# Antibody design against a Bacillota N-acetyltransferase

Target N-acetyltransferase: MIIINMPLKREYIRELLDQKTYEGIAYRFVKQESMKMYFEASEESERAASVAKAVIKKSELGPALFFMVEYVR

Starting antibody Fv (heavy chain H: and light chain L:, each numbered sequentially): VH: EVQLVQSGAEVKKPGSSVKVSCKASGGFFEGYLISWVRQAPGQGLEWMGGIIPIDGFIMYAQKFQGRVTITADESTSTAYMELSSLRSEDTAVYYCARLYFDKYLPVIWGQGTLVTVSS VL: NFMLTQPHSVSESPGKTVTISCTRSSGDIDDQPVYWYQQRPGSAPTTVIYRNDKRPSGVPDRFSGSIDSSSNSASLTISGLKTEDEADYYCQSIDGTDFSLVFGGGTKLTVL

Modelled complex:
Amino acid sequence: MIIINMPLKREYIRELLDQKTYEGIAYRFVKQESMKMYFEASEESERAASVAKAVIKKSELGPALFFMVEYVR
Amino acid sequence: EVQLVQSGAEVKKPGSSVKVSCKASGGFFEGYLISWVRQAPGQGLEWMGGIIPIDGFIMYAQKFQGRVTITADESTSTAYMELSSLRSEDTAVYYCARLYFDKYLPVIWGQGTLVTVSS
Amino acid sequence: NFMLTQPHSVSESPGKTVTISCTRSSGDIDDQPVYWYQQRPGSAPTTVIYRNDKRPSGVPDRFSGSIDSSSNSASLTISGLKTEDEADYYCQSIDGTDFSLVFGGGTKLTVL
């Protein structure tokens, strides 16, 4: 499970990652609880969290947004 | 052009409660965090909790969980912090501060509210 | 979850340069933005650096901020020190798991 802590622009993050594939890893939005967004990844690993973080940081808004990405087994 | 204006100084007895207000003159916007920070005499800055008024998300520092209540009224653009069961060690200046998550703009501080707890 | 450690005090002469460190205890310093505040006696804090190295309008360019990933720290550098710079300085970051604000312990700058 990939968890993204996102105080702003949660729909932007959902649109950026949900049903998208990056570096061979497919992401699927599962749910949101408060400021936490939960995603499944086709590869459940720390690499999946790192790839998602990089995608967000390289996106149009990501460099100016506060967020944190973690992998939970 | 946001300014944060806080309510005036208060003198309280132990065991009572205090409610400090913080009015955002420019209004609340998406991505505003109104944070509450206190500073005891001669001490550093201590985070108490905060609220994202538009989203209704409220956060409390673990130290203050159960004693602090943070609210906001969007119609008056005012945030509130209420601290209950006051003790002498709660004597401090209480600040509100606006953090803006979009582009990490500079934090804006309120002027502070001195709360003195004495018998 | 993490702490920010600052020196308790620093001092330097007018016209000289001082650097105040802010070391993060766990996680990476560059994961979250760092803010720096100046607080003069009896006054509210004011922002002198935001987003690691940016100055708000009205803050002199002799104030600068930086990040050093190798030492897991942020720094505030004040060049051309003036007596008016004598104040307490705080670094601050954000815990991404719960949006809590984490403050450094503060540094008293004396200009003599």
């Amino acid at each position: 499970m990939i968890i993204i802590n996102m105080p702003l622009k949660r729909e932007y993050i959902r649109e950026l990652l949900d049903q998208k594939t990056y570096e061979g890893i497919a992401y699927r939005f599962v749910k949101q609880e408060s400021m936490k967004m939960y995603f499944e990844a086709s590869e459940e690993s720390e690499r999946a969290a790192s790839v998602a973080k990089a995608v967000i940081k390289k996106s149009e808004l990501g460099p100016a947004l506060f967020f944190m990405v973690e992998y939970v087994r | 052009e946001v300014q944060l204006v806080q309510s005036g100084a208060e003198v309280k007895k132990p065991g009572s409660s205090v409610k400090v207000s913080c009015k955002a003159s420019g209004g609340f916007f998406e991505g505003y965090l109104i944070s509450w920070v206190r500073q005891a005499p001669g001490q550093g800055l201590e985070w108490m909790g905060g609220i994202i008024p538009i989203d209704g998300f409220i956060m409390y520092a673990q130290k203050f969980q159960g004693r602090v209540t943070i609210t906001a009224d969007e119609s008056t653009s005012t945030a509130y912090m209420e601290l209950s069961s006051l003790r002498s060690e709660d004597t401090a200046v209480y600040y509100c501060a606006r953090l803006y998550f979009d582009k990490y703009l500079p934090v804006i501080w309120g002027q502070g509210t001195l709360v003195t707890v004495s018998s | 979850n993490f702490m920010l450690t600052q020196p308790h005090s620093v001092s330097e002469s007018p016209g000289k340069t001082v650097t105040i460190s802010c070391t993060r205890s766990s996680g990476d310093i560059d994961d979250q933005p760092v803010y720096w505040y100046q607080q003069r006696p009896g006054s509210a804090p004011t922002t002198v650096i935001y987003r690691n190295d940016k100055r708000p309008s009205g803050v002199p360019d002799r104030f600068s901020g930086s990040i050093d990933s190798s030492s897991n720290s942020a720094s505030l550098t004040i060049s051309g020190l003036k007596t008016e710079d004598e104040a307490d300085y705080y670094c601050q970051s954000i815990d991404g798991t719960d949006f809590s604000l984490v403050f450094g312990g503060g540094t008293k700058l004396t200009v003599l």

All structures and binding effects described here are predictions, and none has been measured.

## The heavy-chain loops

Problem 1. What happens when H:tyrosine 104 changes to aspartate in CDR-H3?

Solution. The predicted effect is positive, and this variant becomes the parent, the design on which further changes are made. H:Tyr104 rests against target Ala64, whereas aspartate only grazes it. H:Lys103 loses its backbone hydrogen bond to that alanine, but L:Arg51 gains one, and H:Asp102 replaces H:Phe101 against target Leu8. The smaller side chain may let its neighbours settle differently.

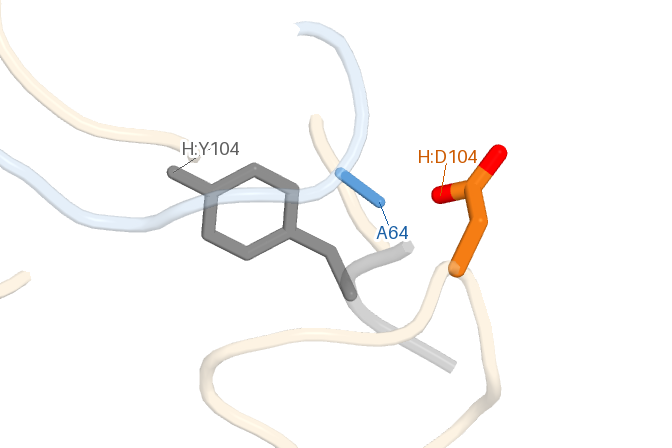
H:tyrosine 104 to aspartate near target Ala64, with the old binder overlaid on the new pose, the old side chain gray, the new orange and the target blue. These views use one predicted model apiece and draw its polar contacts as dashes; only those that persist from model to model count as bonds in the text.

Problem 2. How does CDR-H1 respond to changing H:glycine 31 to phenylalanine and H:tyrosine 32 to serine?

Solution. The pair ranks worse. H:31 only brushes target Leu8 either way, and H:32 never holds a steady contact. Elsewhere, L:Arg51 loses its hydrogen bond to target Ala64, suggesting an indirect cost that cannot be assigned to either change.

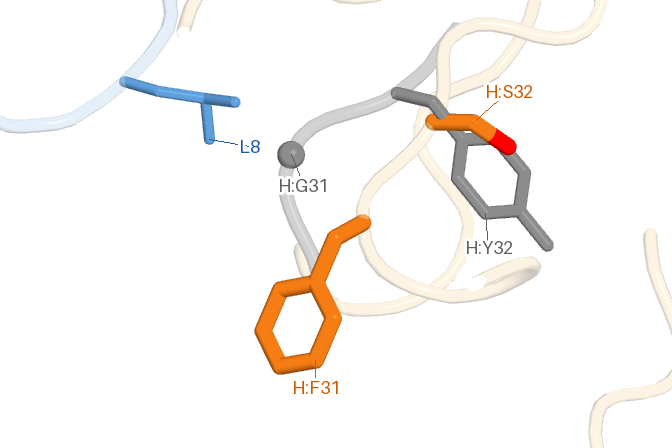
H:glycine 31 to phenylalanine and H:tyrosine 32 to serine, with target Leu8.

Problem 3. What follows from changing H:tyrosine 100 to tryptophan in CDR-H3?

Solution. Predicted binding is about the same, so the parent stays. Both rings hardly reach target Phe66, and the larger one adds no contact.

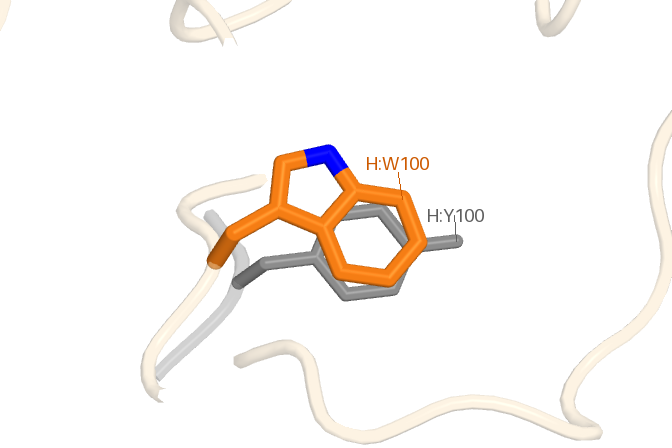
H:tyrosine 100 to tryptophan, with no target residue close enough to draw.

Problem 4. Next door, what does changing H:phenylalanine 101 to arginine do?

Solution. It is computed to be highly unfavorable. H:Phe101 lies against target Pro7 and Phe66 and shares a backbone hydrogen bond with the latter. The arginine variant cannot be placed reliably, plausibly because a charge suits this nonpolar patch poorly.

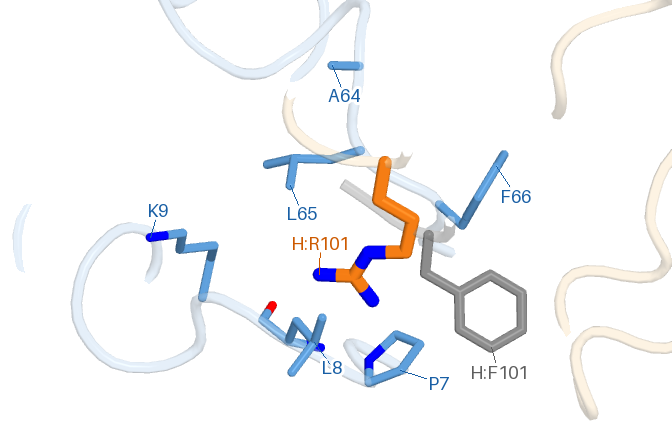
H:phenylalanine 101 to arginine, with target residues including Pro7, Leu8 and Phe66.

## The light chain around target Phe66

Problem 5. What comes of changing L:arginine 51 to phenylalanine in CDR-L2 and L:phenylalanine 99 to isoleucine in CDR-L3?

Solution. The variant is expected to be a much weaker binder. In the parent, L:Arg51 hydrogen-bonds to the backbone of target Ala64, while L:Phe99 nestles among target Asn5, Met6, Pro7, Met35, Phe66 and Phe67. No dependable binding geometry emerges for the variant. Losing the hydrogen-bond donor, the broad ring or both could be responsible.

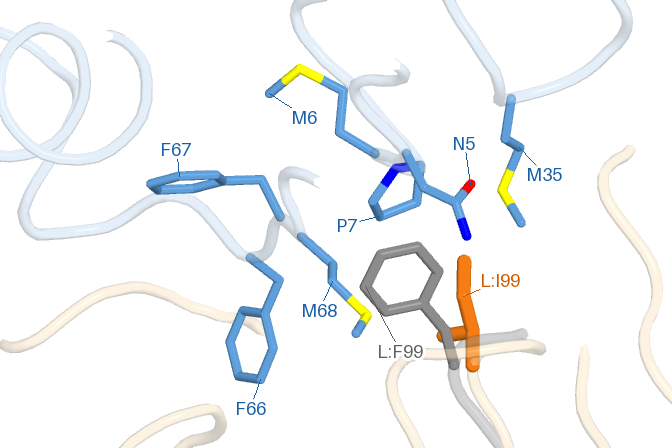
L:phenylalanine 99 to isoleucine, overlaid on the parent's pose, near target Pro7, Met35 and Phe66.

## CDR-H2 and CDR-H3

Problem 6. How does changing H:aspartate 55 to glutamate in CDR-H2 fare?

Solution. It ranks better and is carried forward. Both acids form a salt bridge with target Arg10, but glutamate also touches target Leu8, probably thanks to its extra methylene. H:Phe57 and H:Phe101 regain contacts with target Ser34 and Leu8, respectively.

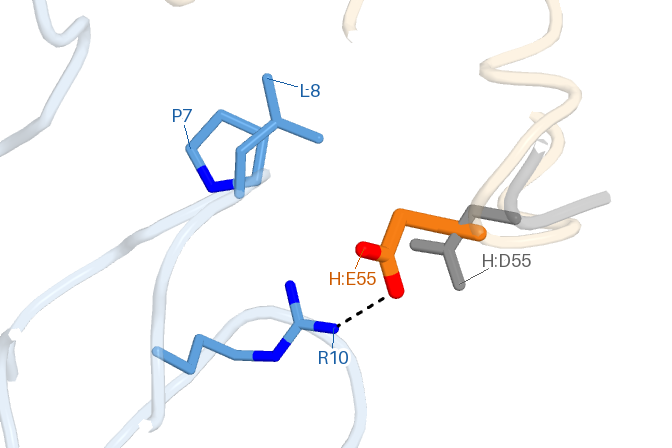
H:aspartate 55 to glutamate, with target Pro7, Leu8 and Arg10.

Problem 7. What is the effect of changing H:aspartate 104 to proline?

Solution. Predicted binding is far weaker. Proline makes fuller contact with target Ala64 than aspartate does, so the contacts do not explain the result. Its constrained backbone or the lost charge may disturb CDR-H3.

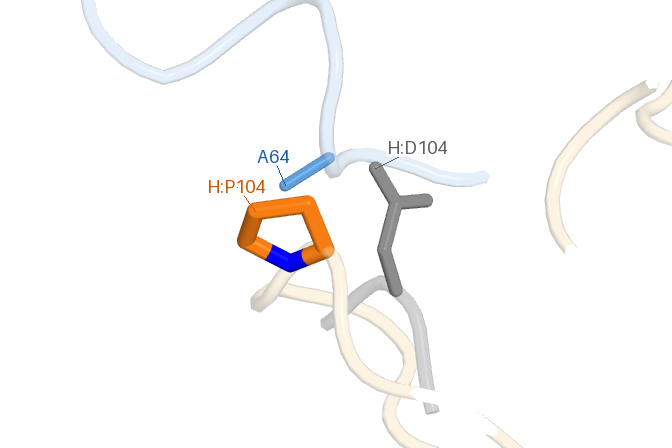
H:aspartate 104 to proline, beside target Ala64.

Problem 8. In CDR-H2, what if H:phenylalanine 57 changes to isoleucine?

Solution. The predicted effect is negative. The ring spans target Arg10, Ser34 and Met35, while isoleucine reaches only the methionine. That reduced coverage seems costly in this parent.

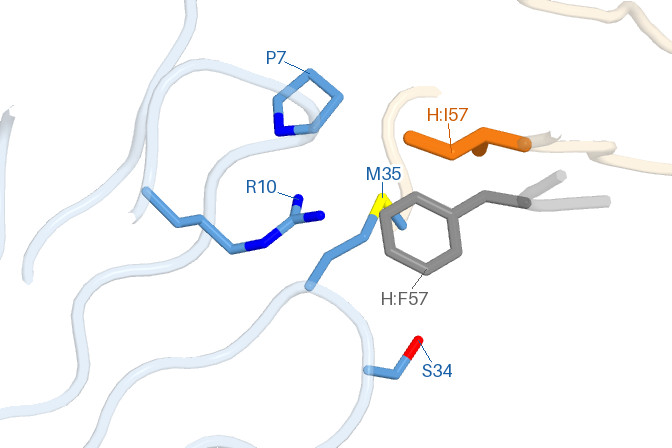
H:phenylalanine 57 to isoleucine, with target Pro7, Arg10, Ser34 and Met35.

## CDR-L1 and CDR-L3

Problem 9. What results from changing L:tyrosine 35 to arginine and L:threonine 97 to asparagine?

Solution. Together they rank far worse. L:Tyr35 presses on target Phe66, which arginine scarcely meets. L:Asn97 keeps threonine's contact with target Met68 but lacks its backbone hydrogen bond to target Lys36. L:Arg51 also leaves target Phe66 and shifts its hydrogen bond from target Ala64 to Pro63. A salt bridge gained between L:Asp31 and target Lys53 apparently cannot compensate, though the round isolates neither change.

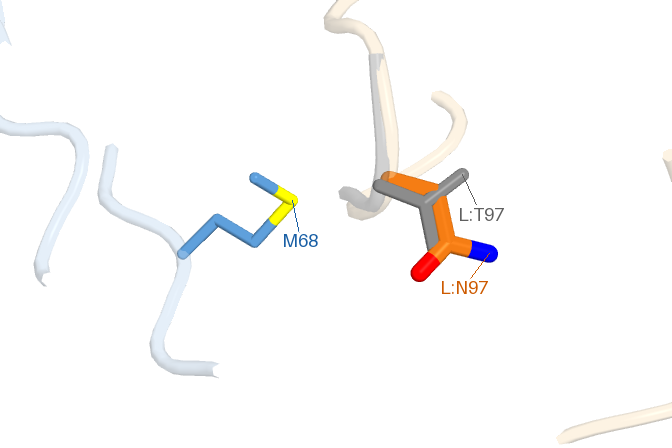
L:threonine 97 to asparagine near target Met68, with the old binder overlaid on the new pose.

Problem 10. How does changing L:phenylalanine 99 to tryptophan compare with the parent?

Solution. The change is computed to be unfavorable. Tryptophan gains a hydrogen bond to target Asn5 and contact with Met6 but loses Met35, while H:Phe57 loses target Ser34. The bulkier ring may fit less well despite its added bond.

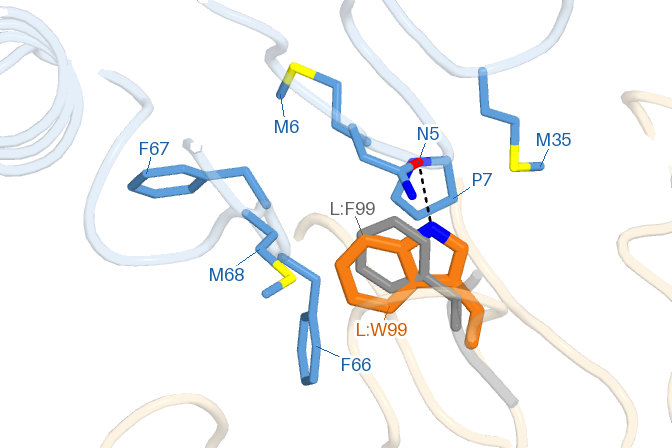
L:phenylalanine 99 to tryptophan, with target residues including Asn5, Met6, Met35 and Phe66.

## Around target Pro7, Met35 and Phe66

Problem 11. What happens on changing H:phenylalanine 101 to leucine?

Solution. Predicted binding is stronger, making this the parent. Leucine preserves the contacts with target Pro7, Leu8 and Phe66, including the backbone hydrogen bond, and H:Phe57 now reaches target Pro7. A more compact hydrophobic side chain may sit more comfortably here.

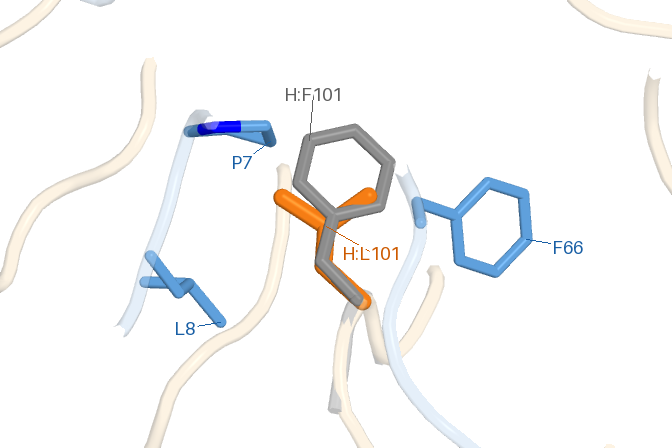
H:phenylalanine 101 to leucine, with target Pro7, Leu8 and Phe66.

Problem 12. What about changing H:phenylalanine 57 to arginine?

Solution. The predicted effect is strongly negative. Arginine hydrogen-bonds to target Ser34 and retains Met35, but gives up Pro7 and Arg10, whose positive charge may repel it. Elsewhere, H:Leu99 loses target Phe66, while H:Glu30 gains a salt bridge with target Lys9.

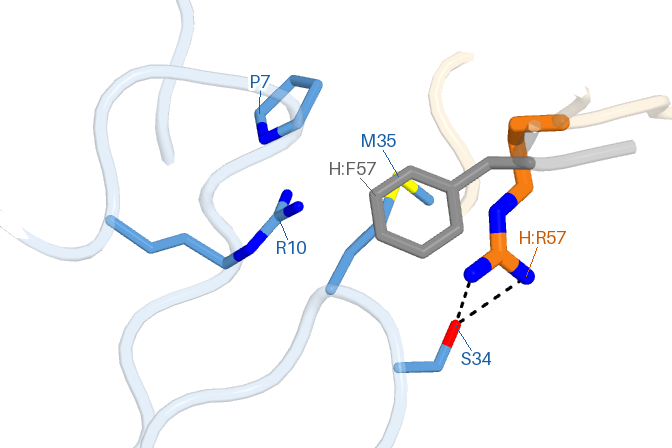
H:phenylalanine 57 to arginine, with target Pro7, Arg10, Ser34 and Met35.

Problem 13. With H:Leu101 in place, how does changing H:phenylalanine 57 to isoleucine fare?

Solution. It ranks about level with the parent, which is kept. Isoleucine again touches only target Met35, dropping Pro7, Arg10 and Ser34. These contacts do not explain the difference from round 8, but the ring's value appears to depend on the residue at H:101.

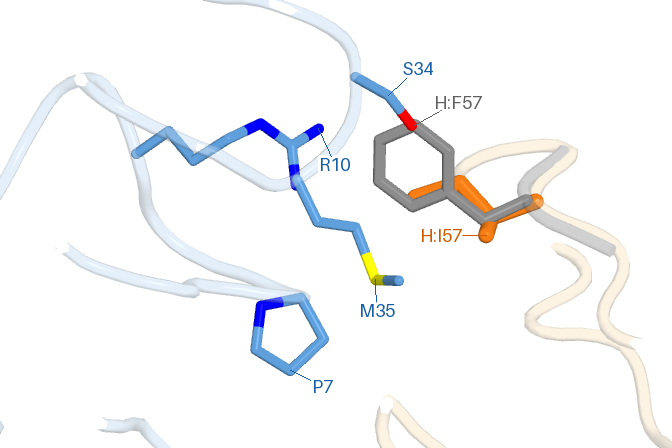
H:phenylalanine 57 to isoleucine, beside target Pro7, Arg10, Ser34 and Met35.

Problem 14. What follows from changing H:tyrosine 100 to arginine and, in CDR-L3, L:isoleucine 94 to valine?

Solution. This variant is expected to be a stronger binder, and both changes enter the parent. Before and after, H:100 only skims target Phe66 while L:94 sits against it. The contacts reveal no cause, and neither change can take the credit alone.

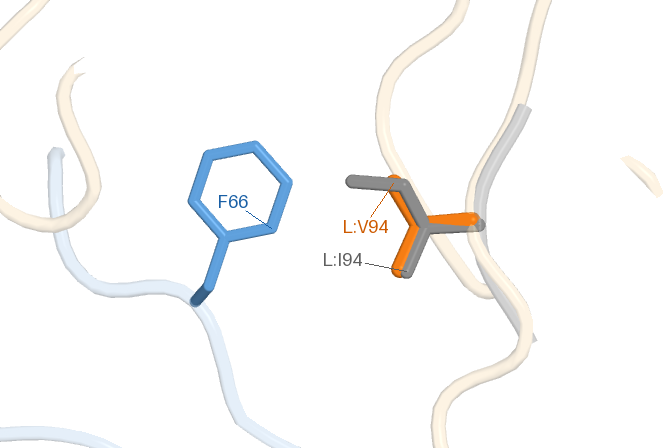
L:isoleucine 94 to valine, beside target Phe66.

Problem 15. In this parent, what does changing H:leucine 101 to phenylalanine do?

Solution. It ranks far worse. The ring keeps target Pro7, Phe66 and the backbone hydrogen bond but loses Leu8. H:Phe57 loses target Ser34, and H:Leu99 loses target Phe66. New polar contacts with target Asn5 and Lys9 seem not to offset the poorer packing, in line with the preference for leucine in round 11.

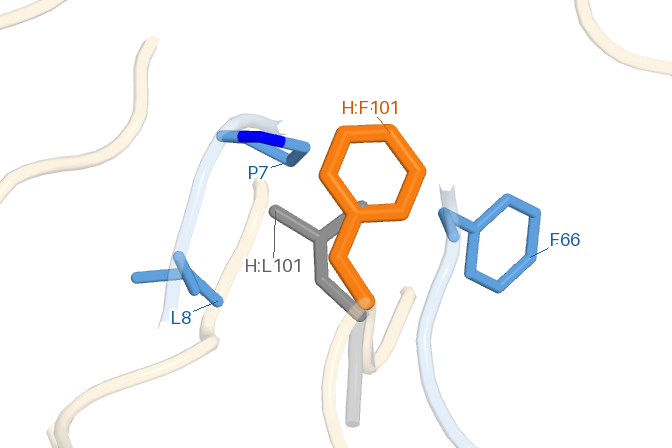
H:leucine 101 to phenylalanine, with target Pro7, Leu8 and Phe66.

## The whole interface

The best design comes from round 14 and carries H:Glu55, H:Arg100, H:Leu101, H:Asp104 and L:Val94. It ranks far better than the start, and its interface is predicted with confidence.

Final sequence: VH: EVQLVQSGAEVKKPGSSVKVSCKASGGFFEGYLISWVRQAPGQGLEWMGGIIPIEGFIMYAQKFQGRVTITADESTSTAYMELSSLRSEDTAVYYCARLRLDKDLPVIWGQGTLVTVSS VL: NFMLTQPHSVSESPGKTVTISCTRSSGDIDDQPVYWYQQRPGSAPTTVIYRNDKRPSGVPDRFSGSIDSSSNSASLTISGLKTEDEADYYCQSVDGTDFSLVFGGGTKLTVL

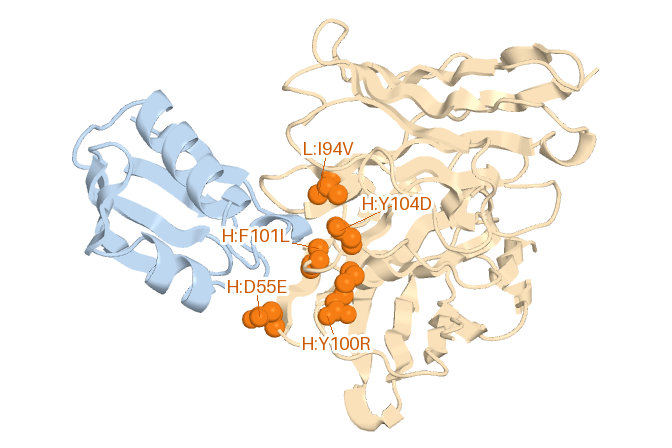
The final complex, with the target pale blue, the binder pale orange and side chains that differ from the start as orange spheres.

The predictions favor hydrophobic coverage of target Pro7, Leu8, Met35 and Phe66, with leucine preferred at H:101 and phenylalanine at L:99. H:Leu99, L:Pro33, L:Tyr35 and L:Val94 add to the packing around target Phe66. Phenylalanine suits H:57, although isoleucine is tolerated alongside H:Leu101.

Around this core, they favor glutamate at H:55 facing target Arg10 and aspartate at H:104. Hydrogen bonds run from L:Arg51, H:Leu101 and L:Gln32 to the target backbone at Ala64, Phe66 and Phe67, respectively.

They disfavor arginine at H:57 or H:101, proline at H:104, and extra bulk at H:101 or L:99. An added polar contact generally does not rescue a variant that gives up packing in the core.